# Reading a nanobody interface, mutation by mutation

We start with a nanobody modelled against a mitochondrial-like peptidyl-tRNA hydrolase 2 from Schistocerca, its CDR2 and CDR3 resting on a patch of helices and loops.

Target sequence: MDVYTAFFAGAGIACTCQLLLSRGILKKSSIWKVAIEAAQTGHNVKMVLIVRPDLQMGKGKVASQCAHAALSCYKRCQTRAPDILNLWECIGQPKIIVKGDKDGEECLLELKRKAEELNLVSCLIRDAGRTQLEPGCATVLGIGPGPSPLVDKVTKHLKLL

Starting nanobody: QVQLVESGGSLVQPGGSLRLSCAASGRTENIVSMGWFRQAPGKEREFVAAIRLYINSINYADSAKGRFTLSRDNTKNTVYLQMNSLKPDDTAVYYCAAGLGWGTIDLEENYDYWGQGTQVTVSS

In silico complex, binder last:
């Protein structure tokens, strides 16, 4: 089992991992250098979550649907883009939440198609119908994490939520 | 529909330098990684260096670190491998590769297009 899997699965806490890694003081300075280099490269990777603008979802539903999208994108990137995912985690998992630009499910489907043309991971979240929405209603589209220039080609025109 | 053309391979003395180039043509907008592999006589093809074009992340094999430098031109369609302090063990056919996906960068199965190769020979 590799060192990363042990830290991610077993410790789950920075302070315990800090003690194990701080046997080499170099680990702490390496993490700091990686963060500085990531910031200097312009935060080259990100995830964008697109919320459908025309649904009357309460704050909790929006939050839960965005969480589903982020987790689904994460799981797909574990196989589809492992190096991108690792970089994204190192720079703080940047997530930007935006509104779709048209009413209806089609705005998310069009954005998903554009993401697919650029070979970006995308995940469409459909509500199970437990509350305010019809079953199978598309609510959130997650894109990435992926290279910011490519994600921007799909999402830059969208406004923040 | 991507074609890769390598150039720059030649015979050089130990300690010498060479610069390889690889030009990509065709439908290049979907290329997300480019890099170099090499195959010495009687050995399996091995990773040398590669770049992820949209985030400019460069990875080197251990055998290349400190001696080889990967770079690209501003158009993103050509990559270069500057090879310094060449050793006889660097003798190989060097292949350019281009990938369309985000798989692990040093695994040859994650590359979709390959050049014909350029011979580098280091001998006294």
């Amino acid at each position: 089992m590799d060192v990363y899997t042990a830290f991610f699965a077993g410790a789950g806490i920075a302070c315990t991992c800090q003690l194990l890694l701080s046997r080499g003081i170099l680990k702490k300075s390496s993490i700091w250098k990686v963060a500085i280099e990531a910031a200097q490269t312009g935060h080259n990777v990100k995830m964008v979550l697109i919320v459908r603008p025309d649904l009357q979802m309460g704050k909790g539903k929006v939050a839960s649907q965005c969480a589903h999208a982020a987790l689904s994108c994460y799981k797909r990137c574990q196989t589809r883009a492992p190096d991108i995912l690792n970089l994204w985690e190192c720079i703080g998992q940047p997530k930007i939440i935006v509104k779709g630009d048209k009413d209806g499910e089609e705005c998310l489907l069009e954005l998903k198609r554009k993401a697919e043309e650029l070979n970006l991971v995308s995940c469409l979240i459909r509500d199970a119908g437990r509350t305010q929405l019809e079953p199978g209603c598309a609510t959130v589209l997650g894109i990435g994490p992926g290279p910011s220039p490519l994600v921007d080609k799909v999402t830059k025109h969208l406004k923040l939520l | 529909q991507v074609q890769l053309v390598e150039s720059g391979g030649s015979l050089v003395q130990p300690g010498g330098s060479l610069r390889l180039s690889c030009a990509a043509s065709g439908r290049t907008e979907n290329i997300v990684s480019m890099g170099w592999f090499r195959q010495a006589p009687g050995k399996e093809r091995e990773f040398v260096a590669a770049i992820r074009l949209y985030i400019n992340s460069i990875n080197y094999a251990d055998s290349a670190k400190g001696r080889f430098t990967l770079s690209r031109d501003n158009t993103k369609n050509t990559v270069y491998l500057q090879m310094n302090s060449l050793k006889p063990d660097d003798t190989a056919v060097y292949y350019c590769a281009a990938g369309l996906g985000w798989g692990t960068i040093d695994l040859e199965e994650n590359y979709d297009y390959w050049g014909q190769g350029t011979q580098v020979t280091v001998s006294s």

Every structure and outcome here is a prediction, untested by experiment. Numbering is sequential along each chain and follows no antibody scheme.

In CDR2, the binder's Arg52 forms a salt bridge with target Asp83, while Tyr54 and Ile55 lie against target Pro147. In CDR3, Trp102 sits among the target's Ala81, Ile84, Pro147 and Leu150. The binder's Leu100 and Ile105 make backbone hydrogen bonds to target Asn119 and Asp83, respectively.

## 1. Positions 52, 101 and 104

Do Arg52 to Leu, Gly101 to Ile and Thr104 to Ser make a better binder? No, the prediction is a far worse one, with no reliable placement on the target. Gly101 and Thr104 only graze the surface, whereas replacing Arg52 removes the bridge to target Asp83, a plausible cause. We keep the starting design.

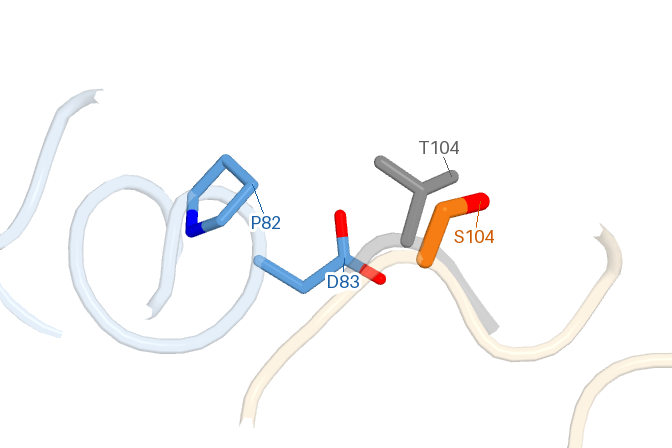
Thr104 to Ser, overlaid on the earlier pose, with the old side chain gray, the new orange, and target Pro82 and Asp83 blue. The close-ups each come from a single predicted structure, whose polar contacts are dashed; the text goes by what most predictions agree on, which may be fewer bonds.

## 2. Position 102

Does Trp102 to Phe compromise binding? It doesn't; predicted binding strengthens, and we carry it forward. Phenylalanine gives up tryptophan's hydrogen bond to the target's Asn119 backbone, but keeps its packing partners and adds Asn119 and Leu120. The smaller ring may fit this largely nonpolar pocket more snugly.

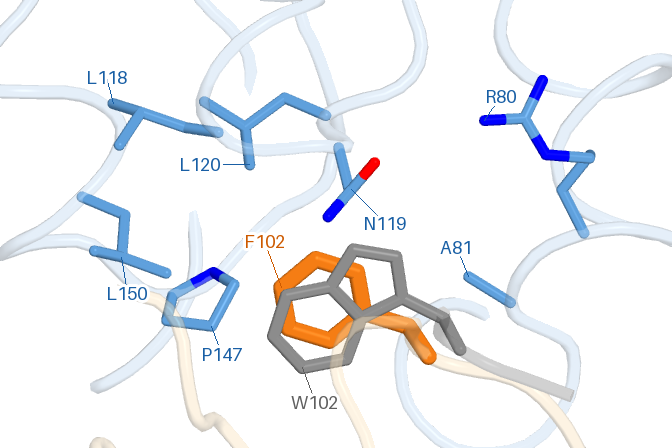
Trp102 to Phe among target Ala81, Asn119, Leu120 and Pro147.

## 3. Positions 54, 55 and 102

With Tyr54 to Phe, Ile55 to Tyr and Phe102 to Leu, is affinity gained or lost? Computed affinity falls sharply, and the docking becomes uncertain. All three original residues touch target Pro147, so reshaping them together may spoil the fit around it.

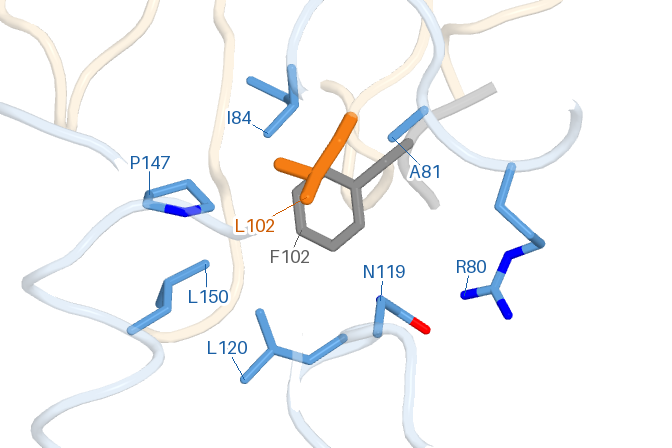
Phe102 to Leu beside target Ala81, Ile84 and Pro147.

## 4. Positions 52, 100 and 102

Do Arg52 to Ser, Leu100 to Thr and Phe102 to Tyr enhance binding? No, they greatly reduce modelled binding, leaving no convincing complex. Serine cannot form the salt bridge to target Asp83, and tyrosine brings a hydroxyl to a greasy pocket. Either could be costly.

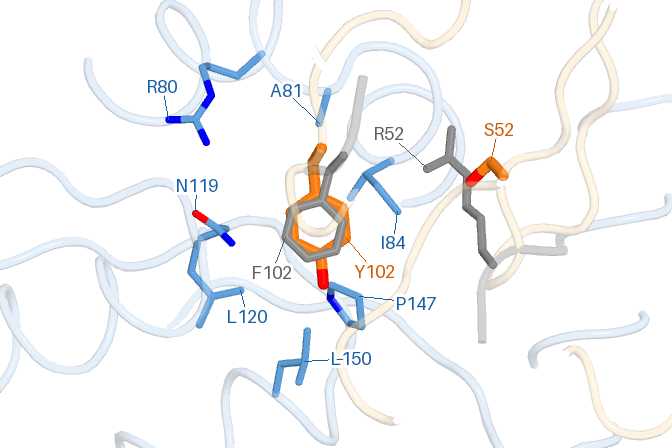
Phe102 to Tyr and Arg52 to Ser, with target Ile84, Leu120 and Pro147.

## 5. Positions 104 and 106

Is Thr104 to Arg with Asp106 to Thr beneficial, detrimental or neutral? Beneficial, by prediction, and both mutations stay. Where threonine only brushes target Pro82 and Asp83, arginine rests on the proline and forms a salt bridge with the aspartate. That suggests an explanation, although removing the negative charge at binder position 106 might also help, even without a steady contact.

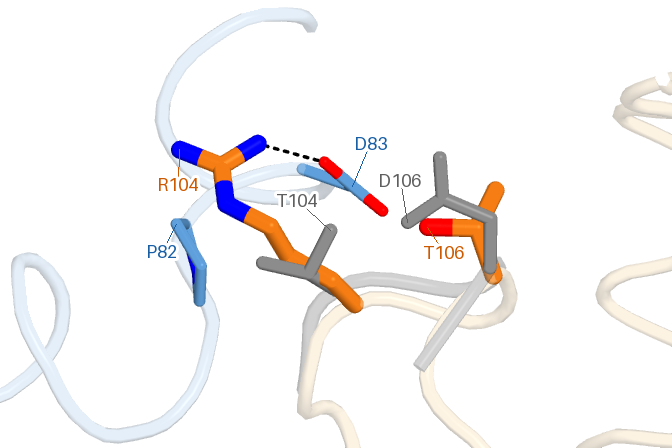
Thr104 to Arg and Asp106 to Thr, with target Pro82 and Asp83.

## 6. Positions 55, 102 and 103

Would a mutant with Ile55 to Phe, Phe102 to His and Gly103 to Asp bind less well than the best design so far? Yes, far less well in the model, which cannot place it reliably. Histidine makes the pocket's occupant more polar. Gly103 shares a backbone hydrogen bond with target Arg80, a geometry aspartate might disturb.

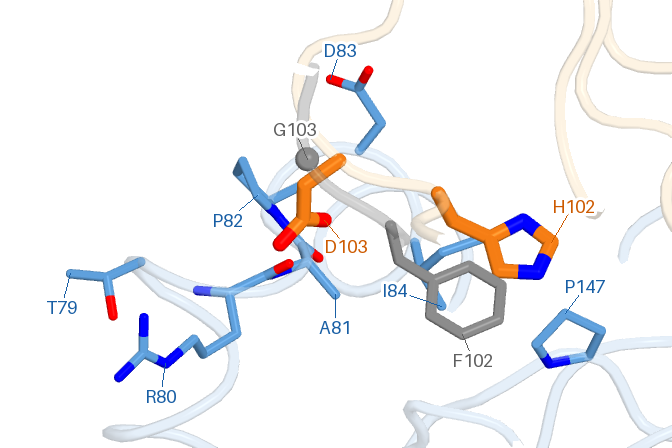
Phe102 to His and Gly103 to Asp, overlaid on the earlier pose near target Arg80 and Ile84.

## 7. Positions 54, 102 and 104

Do Tyr54 to His, Phe102 to Ser and Arg104 to Lys improve the binder? No, it is predicted to be much worse, with no trustworthy pose. Lysine keeps the charge, but serine abandons the pocket's ring, and histidine may poorly replace Tyr54 against target Pro147, Pro149 and Leu150.

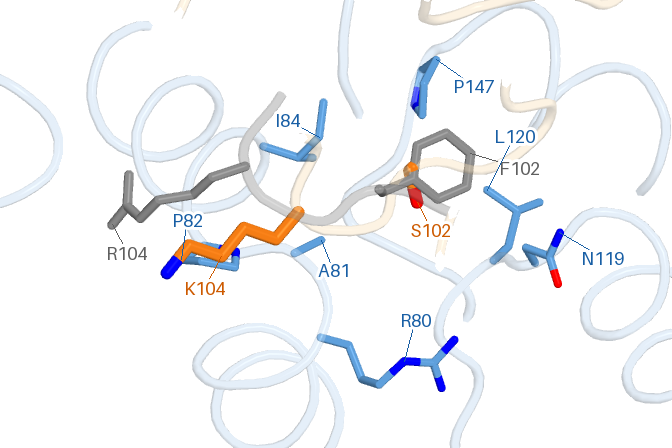
Phe102 to Ser and Arg104 to Lys near target Pro82, Ile84 and Leu120.

## 8. Position 55

Does Ile55 to Val compromise binding? Yes, predicted binding weakens, so isoleucine stays. Valine, one carbon smaller, still meets target Pro147 and even adds Leu87. The contacts do not explain this loss.

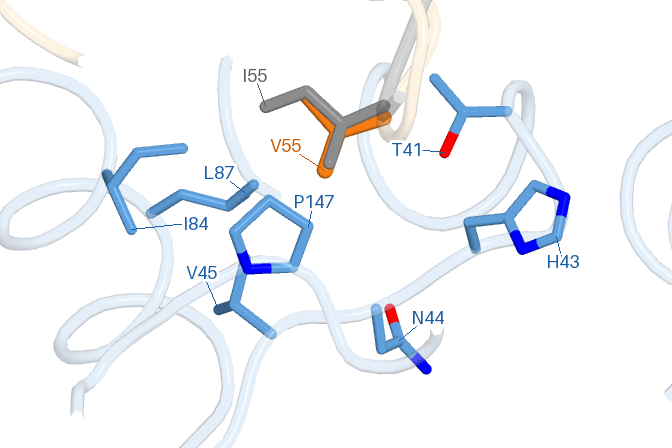
Ile55 to Val near target Val45, Leu87 and Pro147.

## 9. Positions 30, 57 and 100

Does a mutant with Asn30 to Leu, Ser57 to Thr and Leu100 to Thr lose or gain affinity? It is expected to gain, and all three mutations carry forward. In CDR1, Asn30 merely skims target Glu117 and Leu118, while leucine settles against Leu118, a natural hydrophobic pairing. Binder position 57 still has no lasting contact, and position 100 keeps its backbone bond to target Asn119. Leu30 offers a plausible explanation, but is never tested alone.

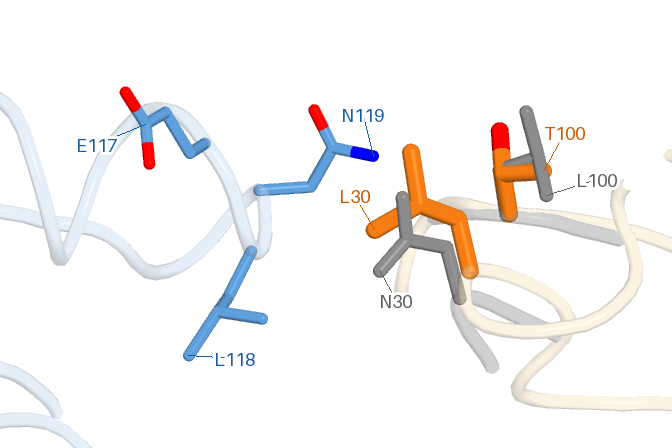
Asn30 to Leu and Leu100 to Thr beside target Glu117, Leu118 and Asn119.

## 10. Position 102

Does Phe102 to Ile enhance binding? No, computed binding drops steeply. Isoleucine touches target Arg80, Ala81 and Ile84, but loses Asn119, Leu120, Pro147 and Leu150. The binder's Gly103 also loses its bond to target Arg80, and new packing by binder Val32 and Arg52 fails to compensate. Hydrophobicity alone seems insufficient: the ring spans the pocket, while the branched chain reaches only one side.

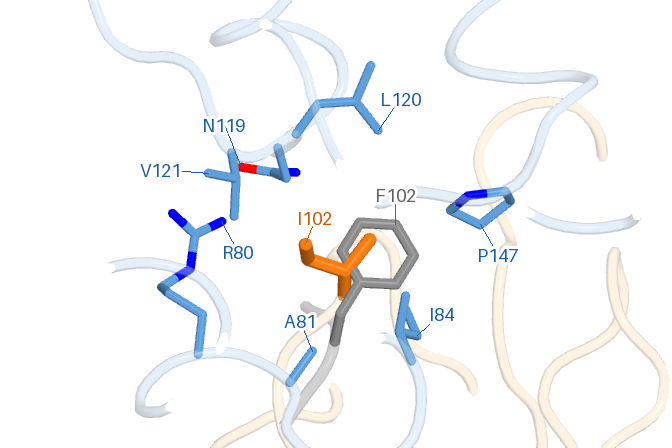
Phe102 to Ile among target Arg80, Ala81, Ile84 and Leu120.

## 11. Positions 52 and 55

Would you call Arg52 to Lys with Ile55 to Thr beneficial, detrimental or neutral? Strongly detrimental in the prediction, which finds no dependable docking. Lysine may not reproduce arginine's geometry at target Asp83, and threonine brings polarity to the contact with target Val45 and Pro147. We cannot separate these effects.

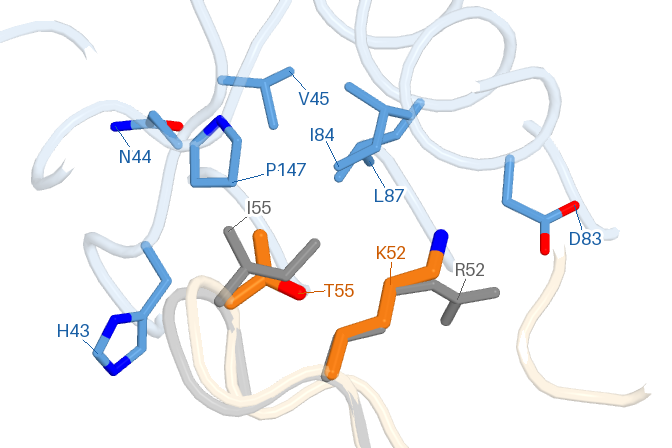
Ile55 to Thr and Arg52 to Lys, overlaid on the earlier pose near target Val45, Asp83 and Pro147.

## 12. Positions 55 and 102

Would Ile55 to Phe with Phe102 to Ser bind less well? Yes, much less well by prediction, and its placement is doubtful. Serine probably leaves the pocket underfilled, while phenylalanine at position 55 could crowd target Val45 and Pro147.

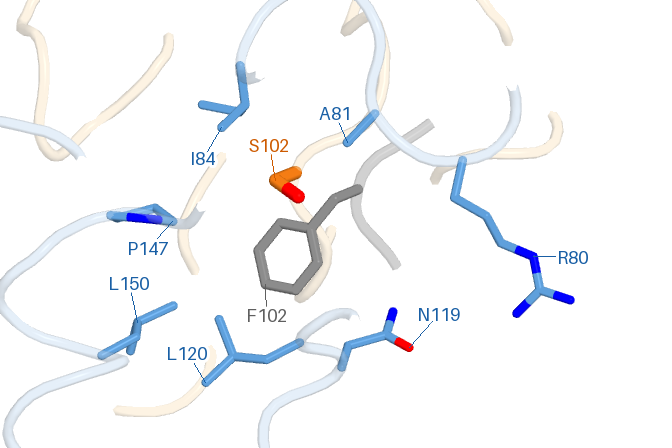
Phe102 to Ser among target Ile84, Leu120 and Leu150.

## 13. Position 102

Does Phe102 to Gly make a better binder? No, a far worse one in the model, with no credible bound arrangement. This mutation stands alone, so the loss belongs to position 102. Removing the side chain presumably empties the pocket and may loosen the loop.

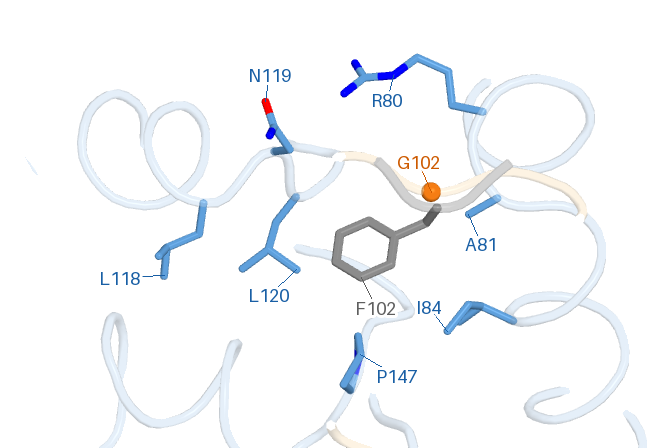
Phe102 to Gly, overlaid on the earlier pose near target Ala81, Ile84 and Leu120.

## 14. Positions 30, 100 and 102

Do Leu30 to Tyr, Thr100 to Gln and Phe102 to Ser compromise binding? Yes, predicted binding suffers severely, and no clear pose emerges. Losing the ring is probably enough, so we learn little about tyrosine against target Leu118 or glutamine beside target Asn119.

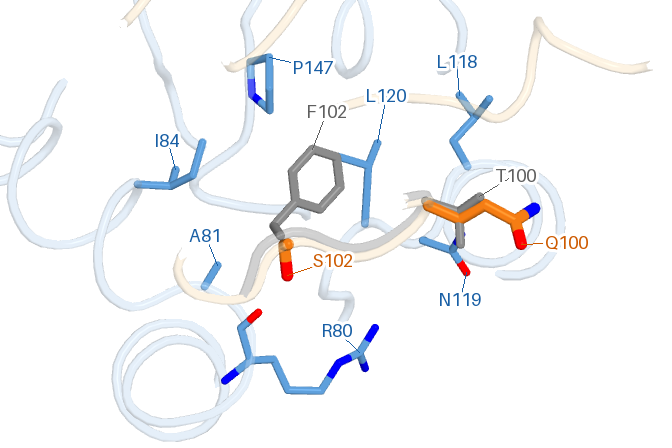
Phe102 to Ser and Thr100 to Gln, overlaid on the earlier pose near target Asn119 and Leu120.

## 15. Positions 103, 104 and 105

Do Gly103 to Asn, Arg104 to Phe and Ile105 to Leu raise or lower affinity? They lower computed affinity greatly, leaving the complex poorly defined. Ile105 by now hardly reaches target Asp83. Likelier causes are losing Arg104's salt bridge or straining Gly103's backbone bond to target Arg80.

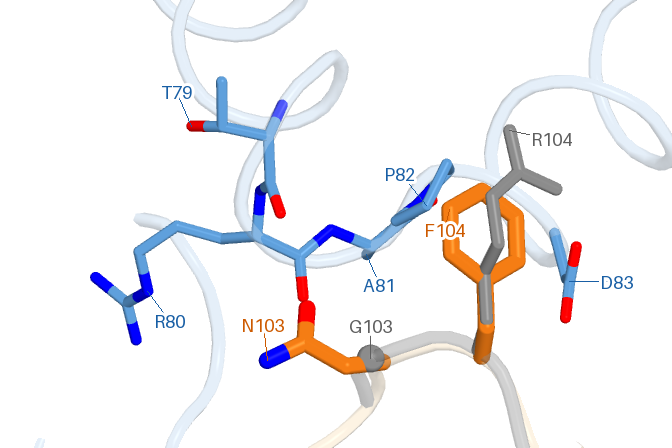
Arg104 to Phe and Gly103 to Asn, overlaid on the earlier pose near target Arg80, Pro82 and Asp83.

## 16. Positions 32 and 104

Do Val32 to Leu and Arg104 to Tyr enhance binding? No, modelled binding is much reduced. Either residue at position 32 only grazes target Leu150. Tyrosine still lies against target Pro82 and Asp83, but without the salt bridge. Binder Ile55 also loses target Val45, and Gly103 its bond to target Arg80. Packing at position 104 seems a poor substitute for charge, though Leu32 may share the blame.

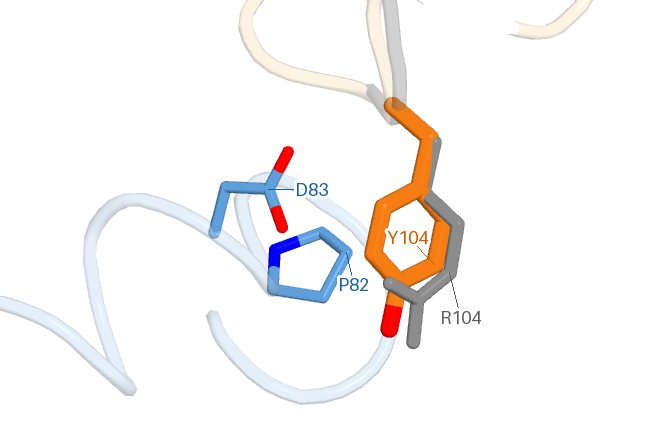
Arg104 to Tyr beside target Pro82 and Asp83, with the old binder overlaid on the new pose.

## What does this target want?

The best design overall is mutant 9, combining Asn30 to Leu, Ser57 to Thr, Leu100 to Thr, Trp102 to Phe, Thr104 to Arg and Asp106 to Thr. It is predicted to bind far better than the start, with moderate confidence in its interface.

Final nanobody: QVQLVESGGSLVQPGGSLRLSCAASGRTELIVSMGWFRQAPGKEREFVAAIRLYINTINYADSAKGRFTLSRDNTKNTVYLQMNSLKPDDTAVYYCAAGTGFGRITLEENYDYWGQGTQVTVSS

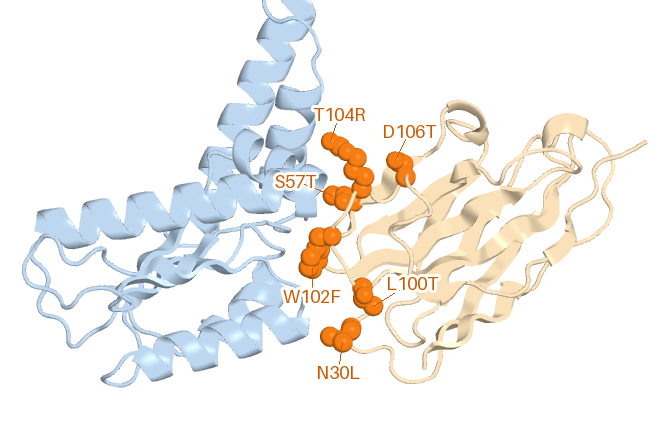
The whole final complex, target pale blue and binder pale orange, with side chains that differ from the start as orange spheres.

The predictions favor phenylalanine at binder position 102, spanning the pocket from target Ala81 and Ile84 to Leu120, Pro147 and Leu150. They favor designs with arginines at 52 and 104 facing target Asp83, and with Tyr54 and Ile55 covering target Pro147. The binder's Leu30 adds hydrophobic contact, while Thr100 and Gly103 supply backbone hydrogen bonds.

They argue against removing the ring at 102, replacing it with a branched chain, or shortening Ile55 to valine. More tentatively, because these mutations come in groups, they also warn against polar residues at 102, a side chain at 103, and giving up either arginine.